The target is a DUF4399 domain-containing protein from Alphaproteobacteria, and the sequence shown may be a single domain of it.

Target: MRIRAAVSAGLLVVLGGPASAQTAPDKPPPPPPVAAPPDAALYIIAPRSGSRVTSPVTVQFGLRNMGVTQAGSSAKNAGHHHLLVDVREPVAGGEPLPADKNHLHFGGGQTETRLDLPNGPHTLQLVLGDALHRPFVPSVQSQKIQITVVSAQALRKKRRPIRHRRG

Its site consists mostly of loops, with several prolines and a scattering of charged side chains. The binder is an 83-residue minibinder.

Starting design: MADDPYGRMYLVKLRGRWFLVFQDADGYYPLEVPEEKVPSYAAFALDTIKKFNPDGELRVLFDSEVEDFSERLLDVLEAKLEE

Predicted structure:
């Protein structure tokens, strides 16, 4: 009876428990990192780097030599996509990806999305997540690409100004 | 500040099996955890929660608490139990 409660309490406070706040025992080690095949490759199919596009932006994800699966699956050589939008920091292996507007999660195994982005320059990068939403070690990540989101009018102006002037 | 779309983790024991559950805007994503590894996964989850929300706590749910918390979570976990 108390052993059942102690196990539950120990699990709830596995990080040292209430009584150990001042003299806490060492925390259990984190789950080990997950390796990917060395030939895994992740890339953004579209848009291409340097593109001028309108919003919403369709982003298509490509993956070679690994499977796409749902978040929480422990299938070998498989993961799920995360899309980093305007993230400057390098991706650190072994730690969960941040959970904010700039770190989009595709836990259903999606391979594309449509993004509402404000006009102006943006960067996009894919990172494959393991079952714990961490990058693999070494990471499976795409090149970071840069795009420029423009209005439809601005995109058309680039094609018309010379001819509109009766050239 | 909008709510974090990549937001919450729960530790769940249902019918003798343990799960670390992630929740996002689209649903729940359970990872089954062997009982002997639960302390490690709970520590990982709490560290992750506190890294992004220092006031955060790891919620732990048992059996009937799961349905009271979310019928959708129960449905997802029951599907996982049948795998």
């Amino acid at each position: 009876m108390r052993i059942r409660a102690a196990v539950s309490a120990g699990l709830l406070v596995v990080l040292g428990g209430p009584a150990s706040a001042q003299t806490a025992p060492d925390k259990p080690p984190p789950p080990p990192p997950v390796a990917a095949p060395p030939d895994a490759a992740l890339y953004i199919i579209a848009p291409r780097s340097g593109s001028r596009v309108t919003s919403p932006v369709t982003v298509q994800f490509g993956l070679r030599n690994m499977g796409v699966t749902q978040a929480g699956s422990s299938a070998k050589n498989a993961g799920h996509h995360h899309l980093l939008v305007d993230v400057r920091e390098p991706v650190a292996g072994g730690e969960p990806l941040p959970a904010d507007k700039n770190h989009l999660h595709f836990g259903g195994g999606q391979t594309e999305t449509r993004l509402d982005l404000p006009n102006g320059p943006h960067t996009l990068q894919l990172v494959l997540g393991d079952a714990l939403h961490r990058p693999f070690v070494p990471s499976v990540q795409s090149q970071k690409i840069q795009i420029t989101v423009v209005s439809a009018q601005a995109l058309r102006k680039k094609r018309r100004p010379i001819r509109h002037r009766r050239g | 500040m909008a709510d974090d779309p990549y937001g919450r983790m729960y530790l769940v024991k249902l019918r003798g099996r343990w799960f670390l559950v992630f929740q996002d805007a689209d649903g729940y994503y359970p990872l089954e955890v062997p009982e002997e590894k639960v302390p490690s996964y709970a520590a990982f989850a709490l560290d992750t929660i506190k890294k992004f929300n220092p006031d955060g706590e790891l919620r732990v749910l048992f059996d009937s608490e799961v349905e009271d918390f979310s019928e959708r979570l129960l449905d997802v976990l029951e599907a996982k139990l049948e795998e």

The binder's first helix lies against the target's K27–P31 and E95–P98 segments. Its strands meet target G72, H105, L132 and H133, and its N-terminal loop reaches target A99. All structures and binding effects described here are computed rather than measured.

## Variant 1: positions 44 and 47

F44→V and D47→Q alter the first helix, where F44 rests against target P31, P96, L132 and R134, and D47 forms a salt bridge with target K27. The binder bearing both is predicted to engage the target less tightly than the starting design.

No reliable pose emerges. Valine probably cannot span the ring's pocket, and glutamine lacks the charge for a salt bridge, but the two effects cannot be separated.

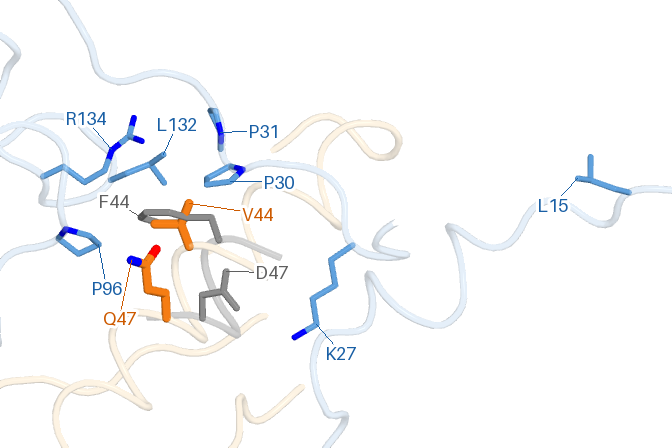
F44→V and D47→Q near target K27, P31, P96, L132 and R134, with old side chains gray, new ones orange and target residues blue. Dashes in these pictures mark polar contacts in a single prediction; some don't hold up in repeat predictions, and the text doesn't count them.

## Variant 2: positions 4 and 50

D4→N changes a loop residue that grazes target A99 and D100, and K50→A shortens one with no stable target contact. The predicted result is a gain in affinity, and this becomes the working design.

N4 packs against target A99, while A50 makes no contact. The binder shifts, bringing its P5, Y29 and F52 against target H105, Q70 and P96, respectively. Removing a negative charge near target D100 may help, although neither mutation is tested alone.

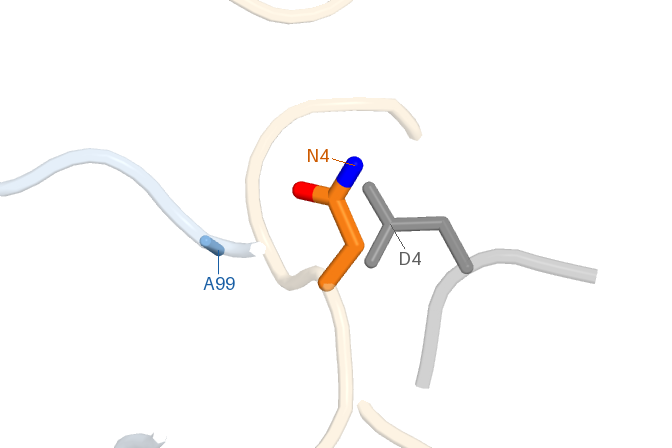
D4→N beside target A99, with the old binder laid onto the new pose.

## Variant 3: position 22

F22→M replaces a second-strand ring that lies against target L132 and H133. Taken alone, it may well leave predicted binding as tight as in the working design, and it is not adopted.

Methionine keeps the same partners, though binder N4 leaves target A99. A flexible hydrophobic chain apparently serves here about as well as a ring.

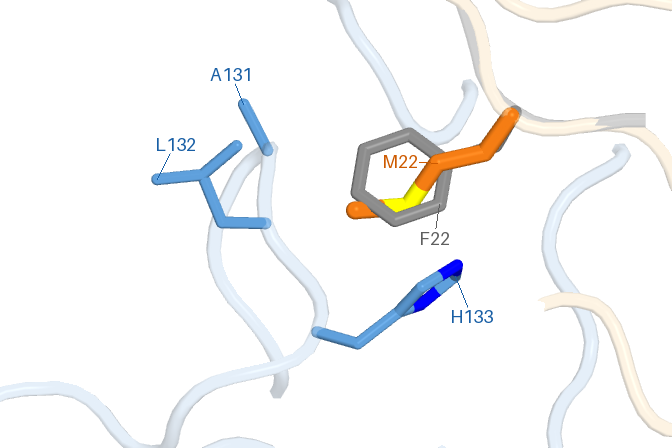
F22→M beside target A131, L132 and H133.

## Variant 4: positions 22, 52 and 56

F22→H revisits that contact with target L132 and H133. F52→L replaces the ring on target P96 and P98, and G56→K changes a loop residue without a stable contact. Together they greatly weaken predicted affinity.

H22 keeps its partners and hydrogen-bonds to target H133, but L52 only skims target P98, and K56 finds no partner. Binder P5, Y6 and Y29 also lose interactions. Poorer coverage of the target's prolines is one plausible cause, and losing a loop glycine is another.

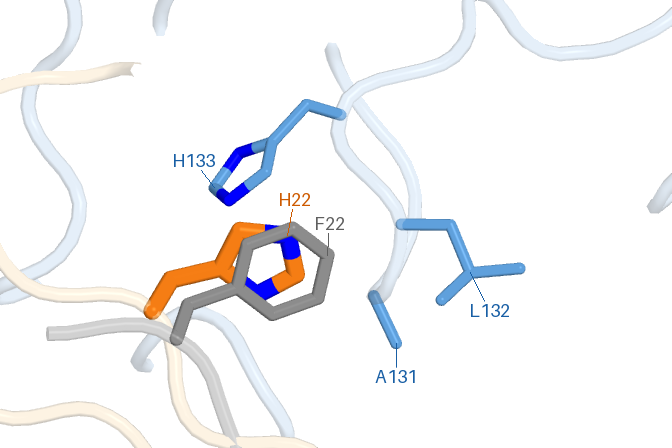
F22→H beside target A131, L132 and H133.

## Variant 5: positions 30, 31 and 52

P30→S and L31→I alter the third strand, where P30 brushes target G72 and L31 nestles against target G72, A131 and L132. F52→W enlarges the ring on target P96 and P98. Carrying all three, the binder is predicted to bind far worse than the working design.

The complex has no dependable pose. A freer backbone, a differently branched side chain or a bulkier ring could each spoil the fit.

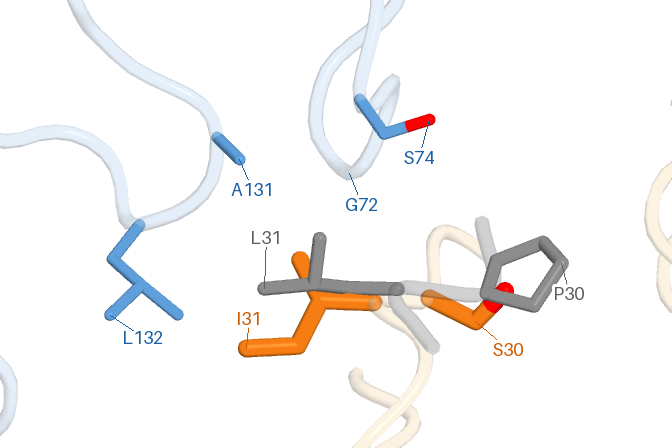
L31→I and P30→S near target G72, S74, A131 and L132.

## Variant 6: position 60

V60→I lengthens a fourth-strand residue that just reaches target I3. This binder is expected to engage the target as tightly as the working design, which stays unchanged.

I60 has no lasting contact, and binder N4 slips off target A99. The position seems too peripheral for an extra methyl group to matter.

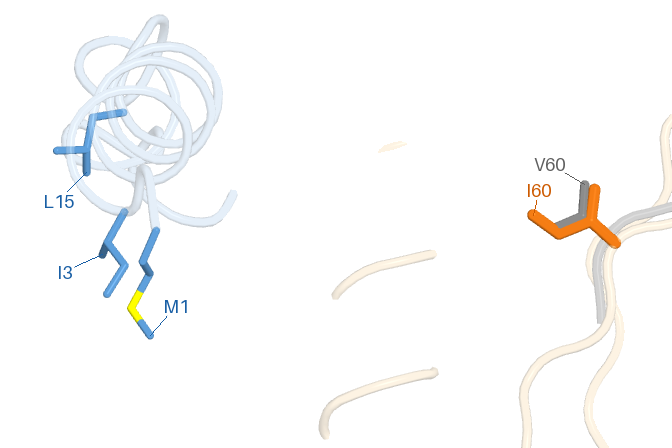
V60→I with target M1, I3 and L15.

## Variant 7: positions 39, 58 and 62

P39→L replaces a first-helix proline resting on target P28, while L58→F and F62→L change fourth-strand residues lacking stable contacts. The computed effect is a loss in affinity.

The pose moves, and binder N4 leaves target A99. L39 only grazes target P28, F58 brushes target R4 and A5, and L62 stays unengaged. Losing the proline-to-proline fit may contribute, as may disturbed packing within the binder.

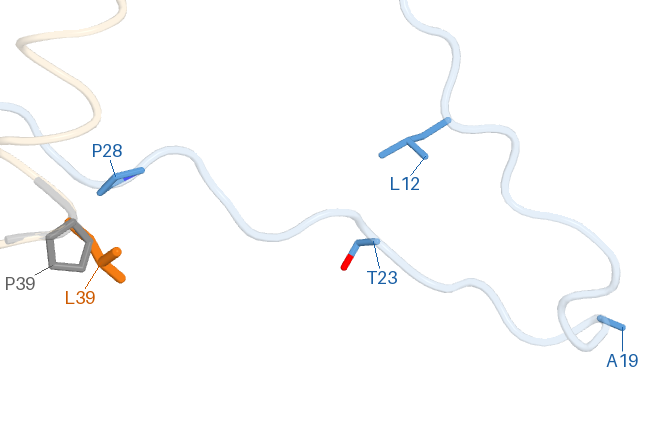
P39→L with target L12, A19, T23 and P28.

## Variant 8: position 20

L20→Y enlarges a second-strand residue in light contact with target L132. On its own, it may well make predicted binding weaker than in the working design.

Tyrosine packs more fully against target L132, but the binder shifts and its N4 loses target A99. The larger ring probably gains its contact at the expense of the overall fit.

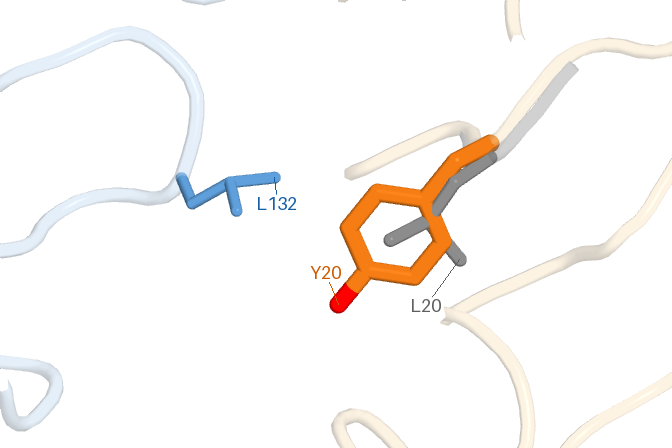
L20→Y beside target L132.

## Variant 9: positions 2 and 47

A2→S adds a hydroxyl at an unengaged loop position, and D47→E lengthens the acid paired with target K27. The pair leaves predicted affinity essentially as it is and is not carried forward.

S2 lies against target H105 and hydrogen-bonds to its backbone, while E47 preserves the salt bridge. A bond made by a mobile chain end may repay little more than the cost of holding it still.

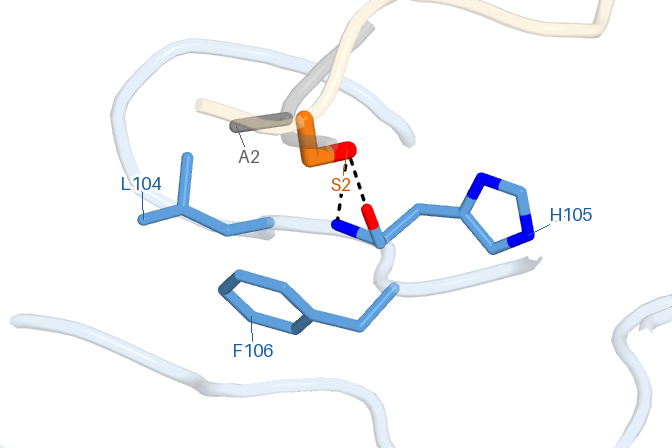
A2→S beside target L104, H105 and F106.

## Variant 10: positions 4 and 30

N4→L replaces the amide against target A99, and P30→L the proline that skims target G72. With these mutations, the binder is predicted to bind much worse than the working design.

No trustworthy pose is found. As in variant 5, P30 is gone, which suggests that its ring helps shape the strand, though leucine at position 4 could also be responsible.

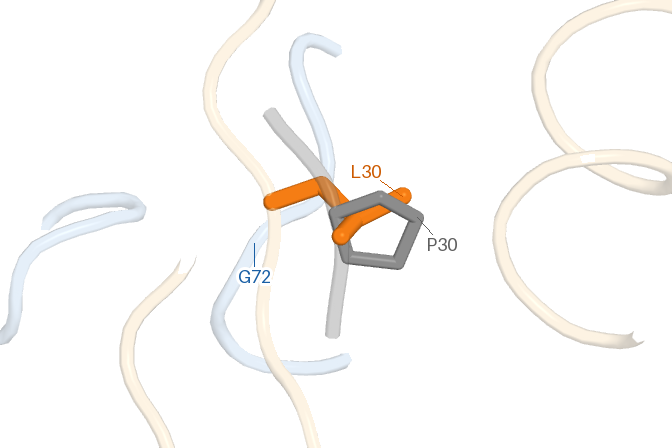
P30→L beside target G72.

## Variant 11: positions 47, 52 and 78

D47→E again lengthens the partner of target K27, and F52→H changes the ring on target P96 and P98. E78→K reverses a charge in the third helix, away from the interface. The binder bearing these is predicted to engage the target more tightly, and all three enter the working design.

H52 retains both prolines and adds a hydrogen bond to the backbone of target P96. Binder N4 gains one to the backbone of target A99, while E47 and K78 make no stable contact. Histidine plausibly suits this loop by combining a compact ring with a hydrogen-bond donor, but its share of the gain is not isolated.

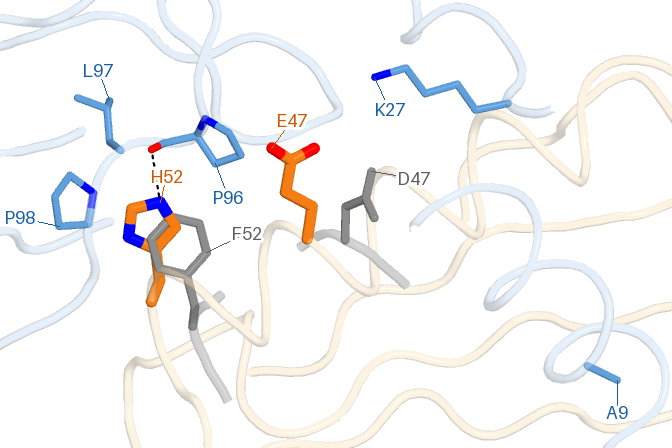
F52→H and D47→E with target K27, P96, L97 and P98.

## Variant 12: positions 3, 72 and 73

D3→E changes a loop residue whose backbone hydrogen-bonds to target H105. R72→E and L73→Q alter third-helix residues that do not engage the target. The prediction points to a loss in affinity.

None of the new residues holds a contact, and in the shifted pose binder P5 replaces N4 against target A99. The N-terminal loop may be less well anchored, or the altered helix less stable.

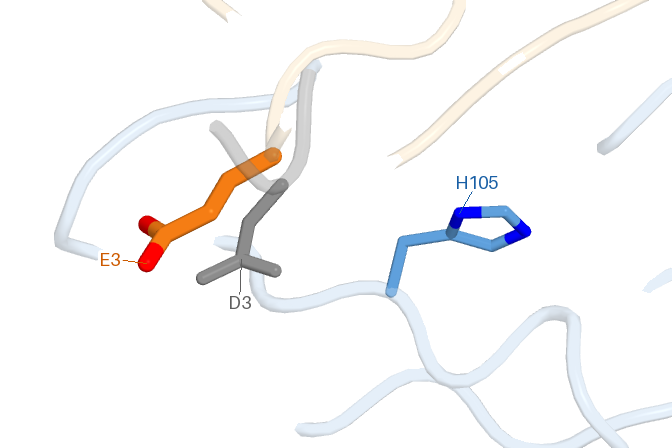
D3→E near target H105.

## Variant 13: positions 42 and 44

A42→M extends an unengaged first-helix residue, and F44→Y adds a hydroxyl to the ring among target P31, P96, L132 and R134. This variant may well bind less tightly than the working design, according to the prediction.

M42 reaches target V13. Y44 hydrogen-bonds to the backbone of target L132 but loses target R134, and binder D3 releases target H105. The hydroxyl may displace a ring that already fits, although methionine could share the cost.

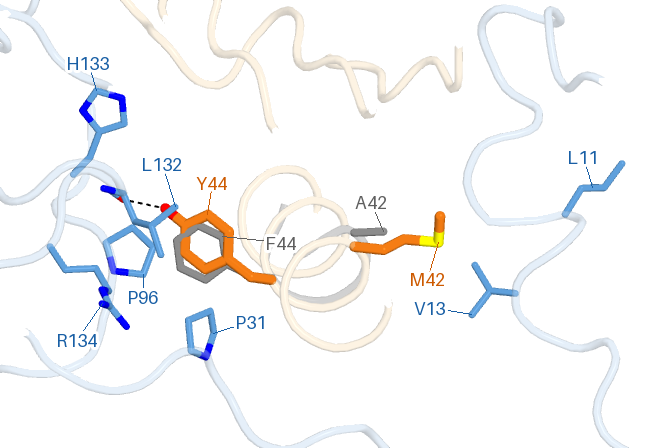
F44→Y and A42→M with target V13, P31, P96, L132 and R134.

## Variant 14: positions 40 and 58

S40→A removes a first-helix hydroxyl bonded to the backbone of target P29, and L58→K replaces a residue grazing target L11. The combination weakens predicted affinity.

A40 only brushes target P28, P29 and P31, and K58 has no partner. As the pose changes, binder F22 gains target H105, but binder D3 and N4 lose their holds. Proline-rich segments offer backbone carbonyls but few donors, so serine probably supplies something alanine cannot.

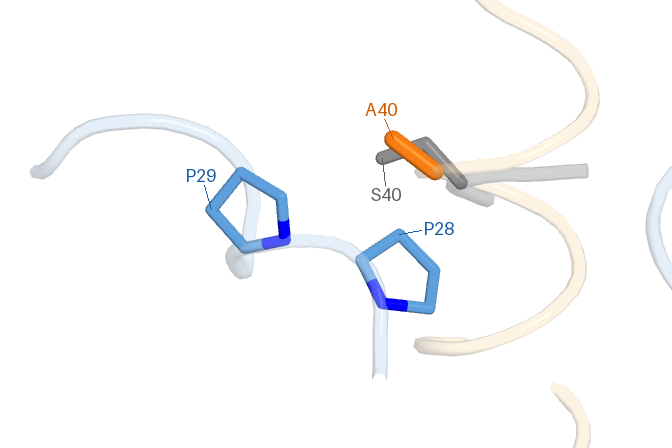
S40→A beside target P28 and P29, with the old binder laid onto the new pose.

## Variant 15: positions 3, 33 and 44

D3→E changes the residue bonded to target H105, and V33→I an unengaged loop residue. F44→W enlarges the ring among target P31, P96, L132 and R134. Carrying these, the binder is expected to bind far worse than the working design.

E3 and I33 make no stable contact, and W44 loses target R134. The binder shifts, breaking the hydrogen bonds of its N4 and H52 and separating H52 from target P98. With the valine and tyrosine variants, this suggests a pocket sized for phenylalanine, though each of those replacements comes with other mutations.

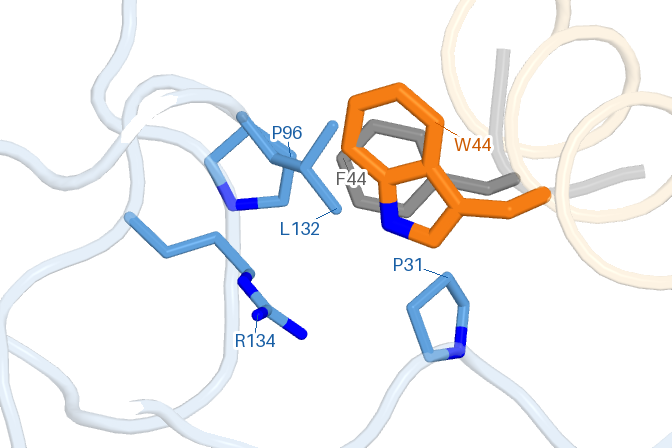
F44→W among target P31, P96, L132 and R134.

## Variant 16: positions 30 and 58

P30→R and L58→M replace residues that lightly touch target G72 and L11, respectively. The binder bearing them is predicted to engage the target far less tightly than the working design.

R30 skims target Q70 and G72, M58 forms a backbone hydrogen bond with target I3, and binder E47 meets target K27. Binder N4 loses its bond to target A99. These contacts hardly explain so large a drop, which again hints at a structural role for P30.

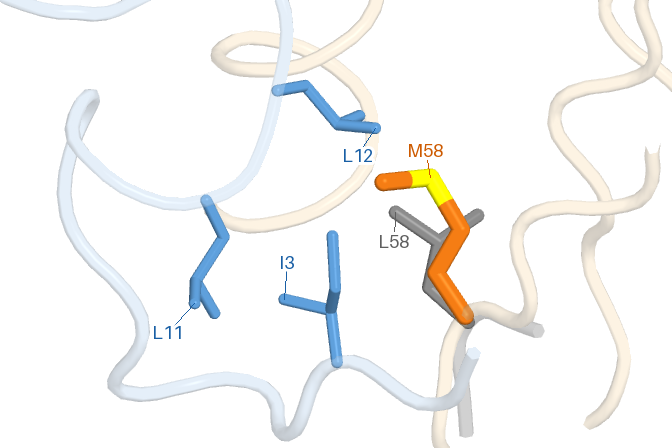
L58→M with target I3, L11 and L12.

## Variant 17: positions 4, 5 and 62

N4→D restores the acid where asparagine packs against and hydrogen-bonds to target A99. P5→A removes a ring lying on target H105 and H133, and F62→Y changes an unengaged strand residue. The likely result, as modelled, is a loss in affinity.

None of the three new residues holds a contact. Binder F22 and Y29 reach target H105 in the shifted pose, but binder D3 and Y6 lose interactions. The loop probably suffers from losing proline's rigidity, regaining a charge near target D100, or both.

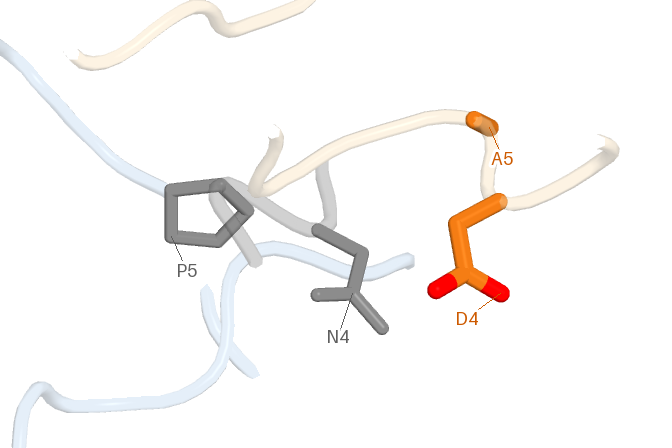
P5→A and N4→D, with the old binder laid onto the new pose and no target residue close enough to draw.

## Variant 18: position 53

N53→A trims the loop residue just after H52, which has no stable target contact. Taken alone, it may well tighten predicted binding, and it joins the working design.

A53 is equally unengaged, the pose shifts, and binder N4 loses its hydrogen bond to target A99. The contacts do not explain the gain, though alanine might steady the end of the first helix.

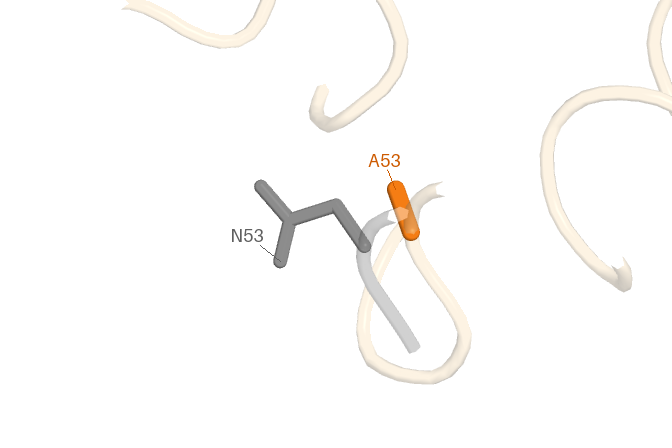
N53→A, with no target residue close enough to draw.

## What the target asks of a binder

The best design overall carries D4→N, D47→E, K50→A, F52→H, N53→A and E78→K. It is predicted to bind far better than the starting design, with a confidently modelled interface.

Final design: MADNPYGRMYLVKLRGRWFLVFQDADGYYPLEVPEEKVPSYAAFALETIAKHAPDGELRVLFDSEVEDFSERLLDVLKAKLEE

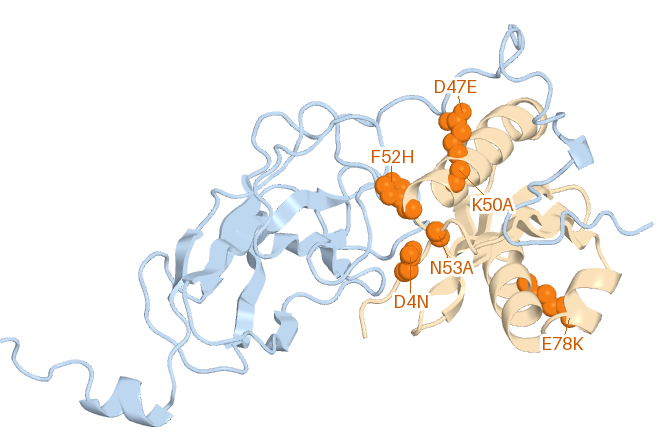
The whole final complex, with the target pale blue, the binder pale orange and side chains that differ from the start as orange spheres.

The predictions favor a hydrophobic center around target L132, formed by binder F22, L31, Y41 and F44. Position 22 accepts methionine, whereas position 44 appears to prefer phenylalanine. Binder Y6 and Y29 extend the aromatic coverage, toward target P96 and H133 and toward target Q70 and A71, respectively.

Around that center, the favored side chains are compact and polar: serine at binder position 40 and histidine at 52 for the backbone of target P29 and P96, and a neutral asparagine at 4 beside target A99. In the final model, binder E47 and K51 form salt bridges with target K27 and E95, and binder D24 and D26 hydrogen-bond to target H105 and Q110. Either acid seems acceptable at position 47, and alanine is favored over asparagine at 53.

The predictions argue against tyrosine at binder position 20 and, less directly because these mutations come in groups, against resizing F44, lengthening D3 or replacing P5, P39 and especially P30. New contacts at the margins bring little predicted benefit when they unsettle the rest of the fit.